# Mutating a nanobody against the RBM15B SPOC domain

The starting design is a 120-residue nanobody with no dependable modelled position on its target, the SPOC domain of mouse putative RNA-binding protein 15B. All structures and binding effects here are computed, not measured.

Target sequence: LSEYAQTLQLGWNGLLVLKNSCFPTSMHILEGDQGVISGLLKDHPSGSKLTQLKIAQRLRLDQPKLDEVTRRIKQGSPNGYAVLLAIQSTPSGPGAEGMPVVEPGLQRRLLRNLVSYLKQKQAAGVISLPVGGSKGRDNTGMLYAFPPCDFSQQYLQSALRTLGKLEEEHMVIVIVRDT

Starting nanobody: EVQLVESGGGLVQPGGSLTLSCAASGSDFILHRMAWYRQAPGKKRELVAGITLFGIENYMDSVKGRFTISRDNAKNSVYLQMNSLRAEDTAVYYCAASTSPFPGGPFDYWGQGTLVTVSS

Folding the sequences together gives this model.
Amino acid sequence: LSEYAQTLQLGWNGLLVLKNSCFPTSMHILEGDQGVISGLLKDHPSGSKLTQLKIAQRLRLDQPKLDEVTRRIKQGSPNGYAVLLAIQSTPSGPGAEGMPVVEPGLQRRLLRNLVSYLKQKQAAGVISLPVGGSKGRDNTGMLYAFPPCDFSQQYLQSALRTLGKLEEEHMVIVIVRDT
Amino acid sequence: EVQLVESGGGLVQPGGSLTLSCAASGSDFILHRMAWYRQAPGKKRELVAGITLFGIENYMDSVKGRFTISRDNAKNSVYLQMNSLRAEDTAVYYCAASTSPFPGGPFDYWGQGTLVTVSS
Repeated sequence: LSEYAQTLQLGWNGLLVLKNSCFPTSMHILEGDQGVISGLLKDHPSGSKLTQLKIAQRLRLDQPKLDEVTRRIKQGSPNGYAVLLAIQSTPSGPGAEGMPVVEPGLQRRLLRNLVSYLKQKQAAGVISLPVGGSKGRDNTGMLYAFPPCDFSQQYLQSALRTLGKLEEEHMVIVIVRDT
Repeated sequence: EVQLVESGGGLVQPGGSLTLSCAASGSDFILHRMAWYRQAPGKKRELVAGITLFGIENYMDSVKGRFTISRDNAKNSVYLQMNSLRAEDTAVYYCAASTSPFPGGPFDYWGQGTLVTVSS
């Protein structure tokens, strides 16, 4: 799967954070708009790329919730959404350049541990954008971090069969702009 | 080697319906975008409908509300449901696919076409 990710444009790299754990991650564009990624994953007011994305909520993986995500993607087409393949970042792997230093107090863990947690909860991770709240801001949106599940896997089945290598843990990231 | 095979074309009366199918085989890469084009005799080939890997659809204006594109990623197949057919829909319909995720780019692979005739 990481071989496939190398064929994709890097959209974001940094740390996914859950509680006191952080997960070095690279996200590679599957489809959608680069401006959604750079615009919503910014630290306003500094204008710098966000280096951490904290998962604060979960979305249950049931059909009504998944249908709503699909609706938001369609309403945001073509310039209001992005879908990315997230894989474990390694020091020599794709997306290693520009990875932030892990702060004291956070425990670095493998992406598979986040995937296992979300699978056990039967949920996607949810992050409201921009980070730090949307008070007084017009450009807002949501990031959904899906573990492997029927919803996310149906879009990757062709690549997984073609590449013949399935077992790397990964996530499918959906970013949608509000409005 | 990617091969695209269309089926489902034929003769239909105005106001009728047809479903076109296109099966892709032999791809070492994800087919990020798939589309249907058509070409009437003496006319330019034109985009009818497109669909992204994640199911985002686009249509030419004259077919909106009448045609529906869909895809089955497990089968590497794309479909075009054509309803309320008109004489101007008569054309050879081509399936197209691209391994590029970027909208607006060229399509890398093309089928041989299937003829749709709408006869008054």

Numbering is sequential along each chain, not by an antibody scheme. Every mutation is in the nanobody, and each round builds on the best design so far, the current lead.

Round 1. D28V removes a charge from CDR1, while L53R and F54W enlarge two CDR2 side chains. In silico, the variant's affinity is as poor as the starting design's. No reliable pose emerges, and the start remains the current lead.

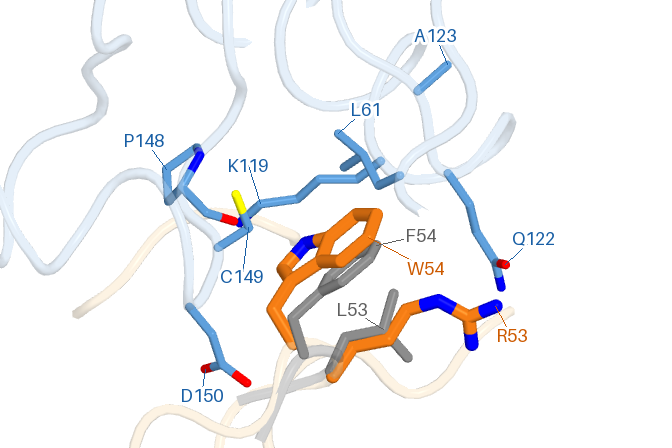
F54W and L53R (old side chains gray, new orange) with target K119, Q122 and D150 (blue), the old binder overlaid on the new pose. In every panel, a dashed line is a polar contact in that particular model; some don't hold up in repeat predictions, and the text doesn't count them.

Round 2. I30M in CDR1 joins T52R and L53I in CDR2, introducing a flexible thioether, a positive charge and a β-branch. With these in place, the target is predicted to be engaged just as poorly. The placement stays uncertain, and nothing is kept.

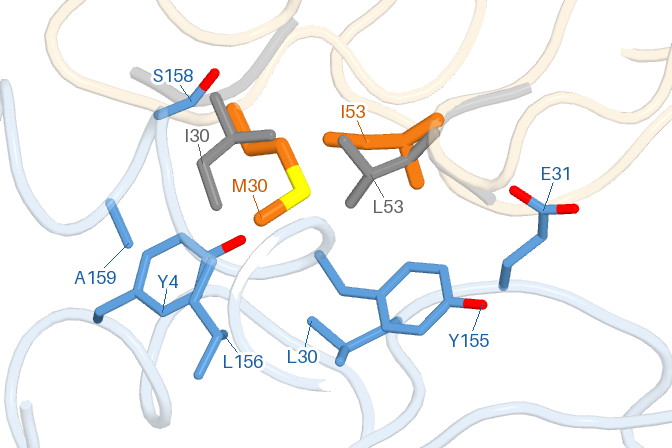
I30M and L53I with target Y4, L30, E31 and Y155.

Round 3. I30S and I56Q make two hydrophobic positions polar, in CDR1 and CDR2 respectively. The pair is likely neutral for binding. The nanobody still has no settled position, and both are dropped.

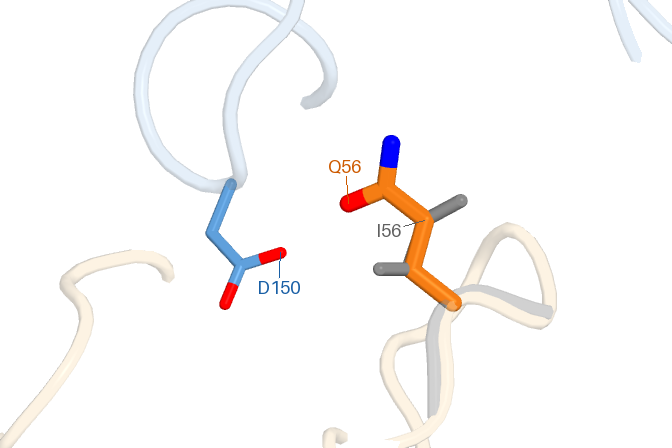
I56Q with target D150, the old binder overlaid on the new pose.

Round 4. T52Y, L53Y and F54I redistribute aromatic bulk along CDR2. Computed affinity is on par with the current lead's. The extra rings yield no trustworthy interface and are not retained.

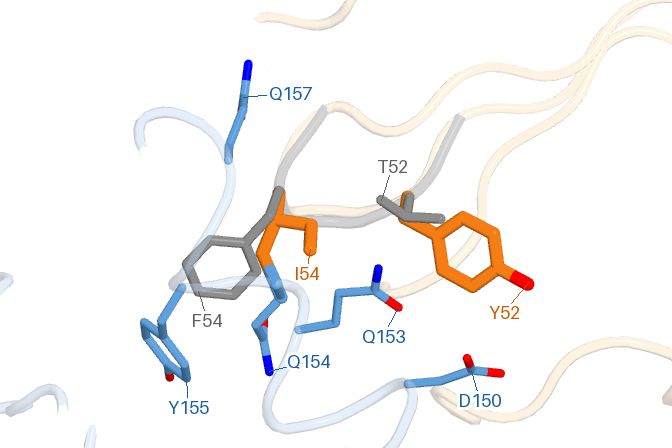
F54I and T52Y with target Q153, Q154 and Y155, the old binder overlaid on the new pose.

Round 5. L53I returns with P101G and F102S, which take a rigid proline and an aromatic ring out of CDR3. Modelled engagement is equally poor. The pose remains unresolved, so the lead stands.

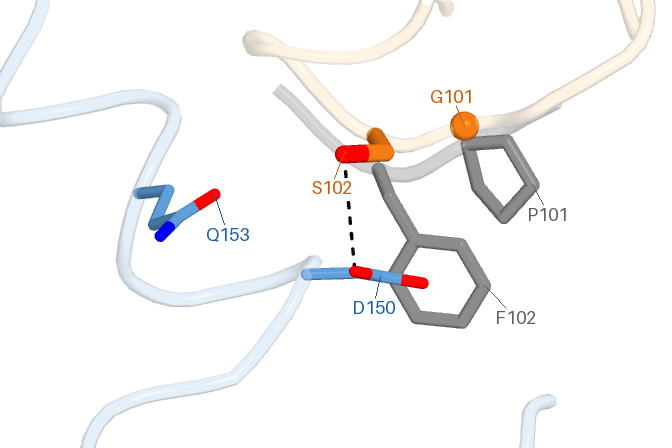
F102S and P101G with target D150 and Q153, the old binder overlaid on the new pose.

Round 6. G55Q and E57Y replace a glycine and an acid in CDR2 with larger, neutral residues. They likely make no difference to binding. There are no credible contacts to interpret, and neither is kept.

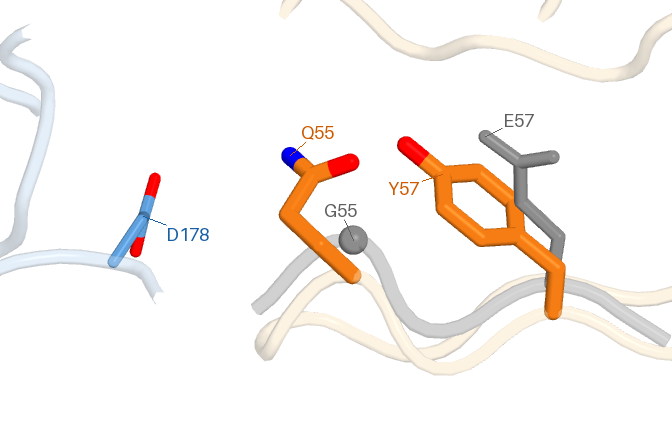
G55Q and E57Y with target D178, the old binder overlaid on the new pose.

Round 7. F29T and F54I remove rings from CDR1 and CDR2, while I56Y adds one. Predicted affinity stays at the same poor level. The orientation is still undefined, and the start remains the lead.

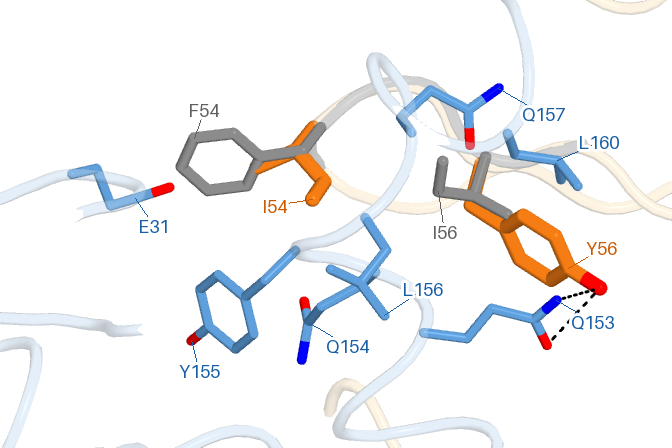
F54I and I56Y with target E31, Y155 and L156, the old binder overlaid on the new pose.

Round 8. S27Y and D28S add a ring to CDR1 and remove a negative charge. With them, the target is predicted to be engaged far better, and this becomes the current lead. A defined pose appears, yet Y27 has no consistent partner and S28 only grazes target T162. Other binder residues, including F29, I30, T52 and F54, make the interface. The mutated residues' contacts do not explain the gain; an altered loop shape or charge might.

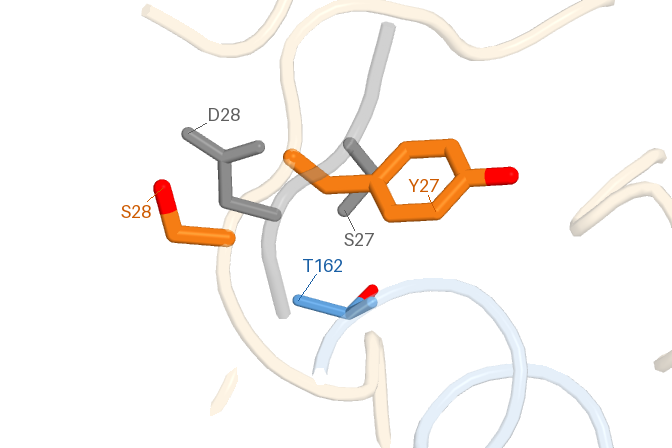
D28S and S27Y with target T162.

Round 9. F29L, F54L and F102L turn three rings into leucines. F29 rests on target Y4 and T7, and F102 on target Q9 and I29. F54 lies against target L30, E31, V83 and Y155, its backbone hydrogen-bonding to E31. The set is likely very detrimental to binding and is discarded. The defined pose is lost, plausibly through reduced packing, though no single leucine can be blamed.

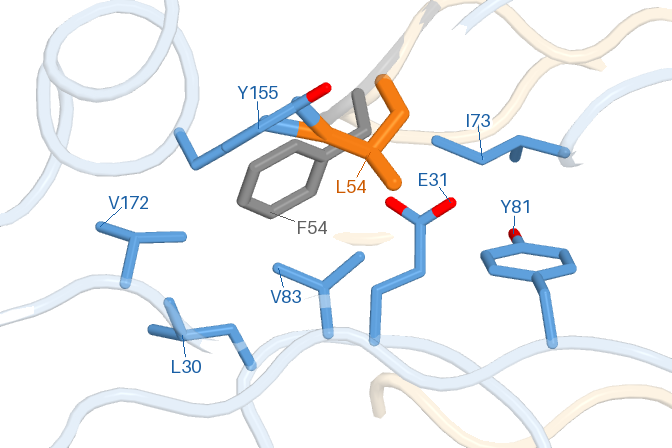
F54L with target L30, E31, V83 and Y155.

Round 10. N58H and T99L alter residues without stable target contacts, and F102L again replaces the ring on target Q9 and I29. In silico, affinity is about level with the current lead, which stays. H58 and L99 find no steady partners, L102 just brushes Q9, and binder Y27 gains a hydrogen bond to target R161. The ring at 102 appears dispensable here.

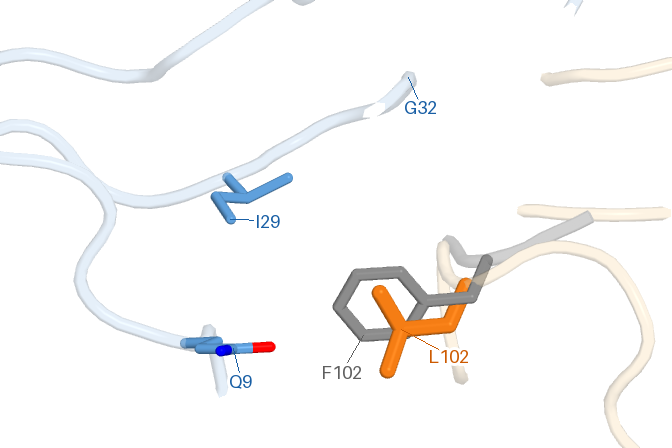
F102L with target Q9, I29 and G32.

Round 11. Y27L, I30L and F102P span CDR1 and CDR3. Y27 has no regular partner, I30 sits against target Y4, L156 and A159, and F102 covers target Q9 and I29. Modelled engagement is far worse, so the lead is unchanged. No reliable pose survives. Proline may distort CDR3, or the leucines may unsettle CDR1.

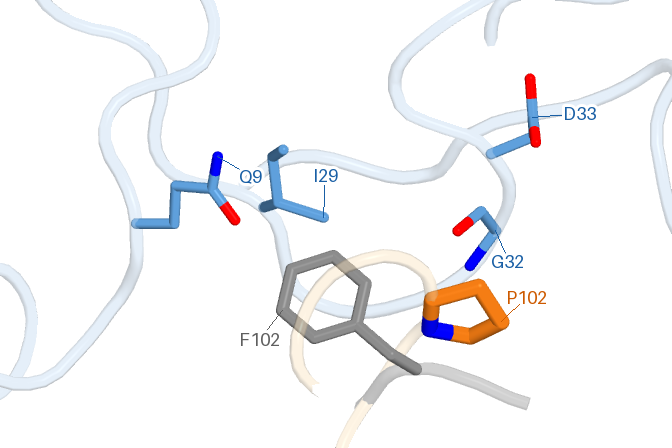
F102P with target Q9, I29, G32 and D33.

Round 12. S28T, T52N and L53I are chemically conservative. S28 skims target T162, while the T52 side chain and L53 backbone hydrogen-bond to target E31, and L53 leans on target Y155. Together they are likely very harmful to binding, and none is kept. The pose becomes uncertain again, perhaps because the bonds around E31 need precise geometry, though the mutations are not tested separately.

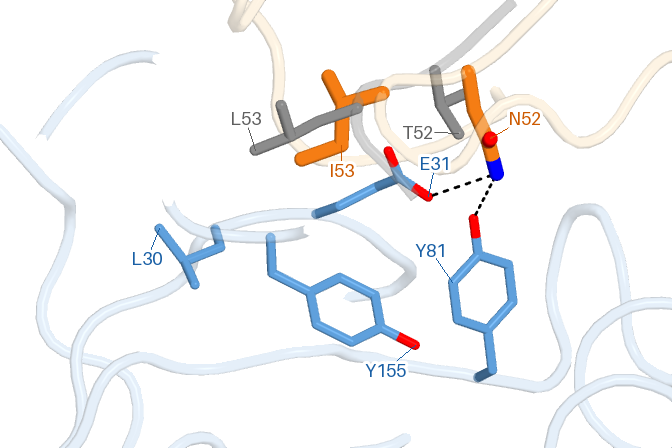
L53I and T52N with target L30, E31, Y81 and Y155.

Round 13. F102L, P103S and G105A all fall in CDR3. F102 contacts target Q9 and I29, P103 scarcely reaches target G32, and G105 has no lasting contact. Computed affinity improves greatly, and all three enter the current lead. S103 makes a backbone-to-backbone hydrogen bond with G32, bonds to target D33 and N79, and both nestles against target P78 and bonds to its backbone. L102 keeps I29, while A105 stays unengaged. The pose shifts: binder P101 also pairs with the G32 backbone, the E57 backbone bonds to target S77, and N58 meets P78, while CDR1 gives up some packing. Serine offers a hydroxyl and a backbone NH that proline lacks, a plausible fit for these polar loops, but the gain belongs to the set.

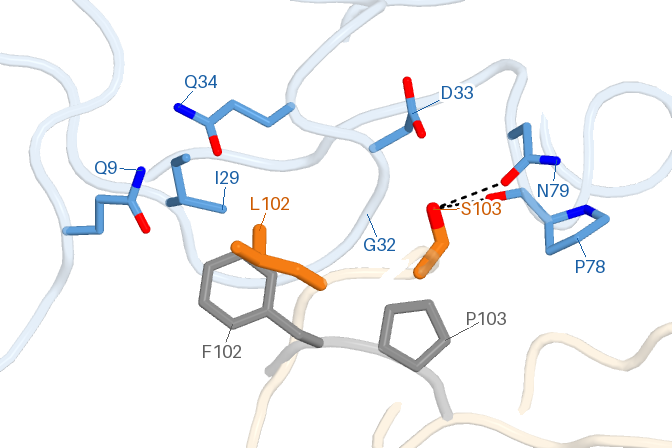
F102L and P103S with target I29, G32, D33, P78 and N79.

Round 14. F54H, P101S and S103T change the ring against target L30, E31, V83 and Y155, the proline on target L30 and G32, and the serine bridging the target loops. With these in place, the target is predicted to be engaged less well, and the lead holds. H54 hydrogen-bonds to E31 and the Y155 backbone but leaves L30 and V83. S101 trades packing against L30 for a bond to its backbone, and T103 loses the bond to target D33. The new polar contacts may not repay the cost of shedding water.

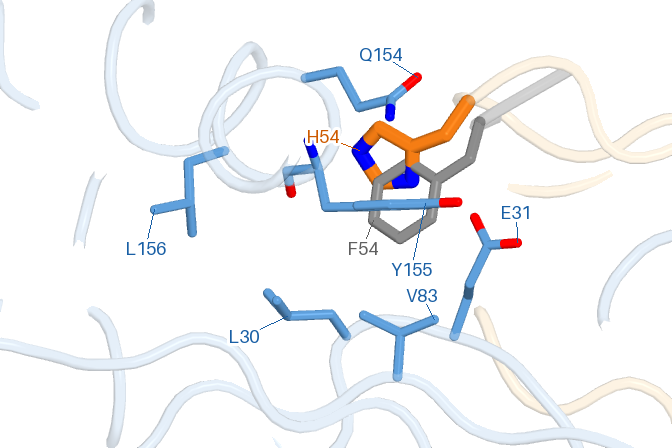
F54H with target L30, E31, V83 and Y155.

Round 15. E57D and N58H in CDR2 come with F107W in CDR3. The E57 backbone bonds to target S77, N58 rests on target P78, and F107 has no stable contact. The combination is likely beneficial for binding and becomes the current lead. D57 keeps the backbone bond and adds a salt bridge to target K74, while H58 lies across S77 and P78. W107 remains unengaged, and binder F54 loses its contact with target V83 and its bond to target E31. The shorter acid and broader ring may suit this helix-and-loop patch, although neither is isolated.

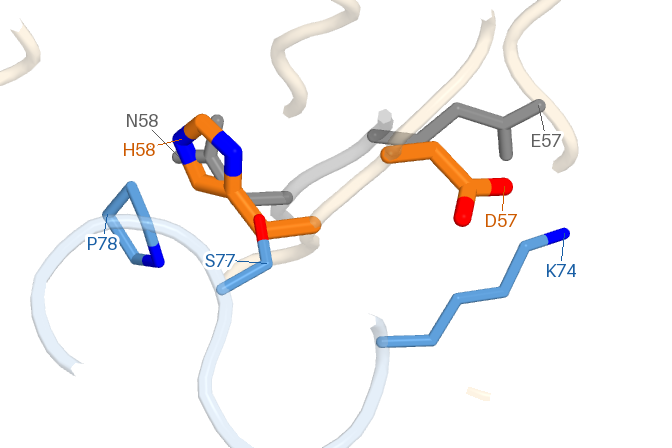
N58H and E57D with target K74, S77 and P78.

Round 16. F54L accompanies two reversions, H58N and L102F. F54 touches target L30, E31 and Y155, H58 target S77 and P78, and L102 target I29. In silico, affinity is about on par with the current lead, which is retained. L54 fits against target E31, V83 and Y155 and restores the backbone bond to E31. N58 keeps the same partners, F102 adds target Q34, and binder H32, L53 and I56 gain contacts as P101 leaves L30. Leucine thus seems tolerable at 54, as at 102, which casts suspicion on F29L in round 9, albeit in a different background.

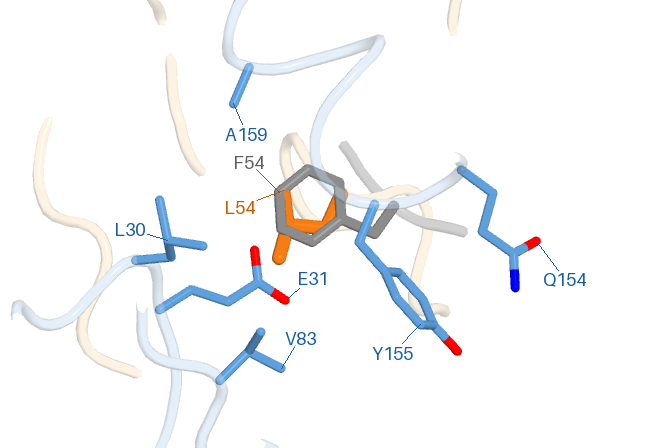
F54L with target L30, E31, V83 and Y155.

Round 17. F54L is now combined with I56F and D57E. F54 lies on target L30, E31 and Y155, I56 on target I73 and Y81, and D57 bonds to target K74 and S77. The target is predicted to be engaged about equally well, so the lead stays. L54 sits as in the previous round, and F56 additionally reaches K74 and Y155. However, E57 lacks the salt bridge, binder H32 lets go of E31, and H58 leaves S77. Gains and losses may cancel.

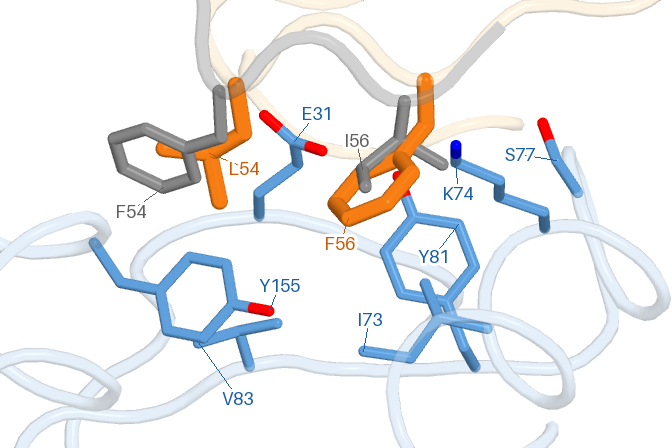
I56F and F54L with target E31, I73, K74, Y81 and Y155.

The best design overall comes from round 15 and is predicted to bind far better than the start, with a well-defined interface. It carries S27Y, D28S, E57D, N58H, F102L, P103S, G105A and F107W.

Final nanobody: EVQLVESGGGLVQPGGSLTLSCAASGYSFILHRMAWYRQAPGKKRELVAGITLFGIDHYMDSVKGRFTISRDNAKNSVYLQMNSLRAEDTAVYYCAASTSPLSGAPWDYWGQGTLVTVSS

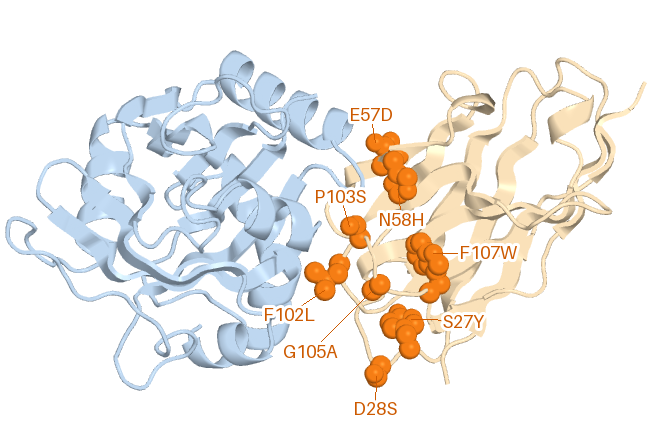
The final complex, target pale blue and nanobody pale orange, with side chains that differ from the start as orange spheres.

The predictions favor a binder whose CDR2 and CDR3 hold the target's I29–E31 strand and the loops at G32–D33 and S77–N79. On the polar side, binder H32 and T52 hydrogen-bond to target E31, P101 pairs with the target G32 backbone, and serine at 103 links both loops. Hydrophobic side chains suit binder position 54 against target Y155, 56 against target I73 and Y81, and 102 against target I29. Phenylalanine or leucine serves at 54 and 102, and isoleucine or phenylalanine at 56. Aspartate at 57 reaches target K74 and histidine at 58 covers target P78, though variants reverting either alongside other mutations fare about as well.

The predictions also favor keeping binder Y27 and S28, despite their scant contact. They disfavor combinations that disturb 27–30 or 52–53, put proline at 102, or make 54 and 101 polar while adding a branch at 103. Each of those warnings rests on mutations made together, so none is established for a single position.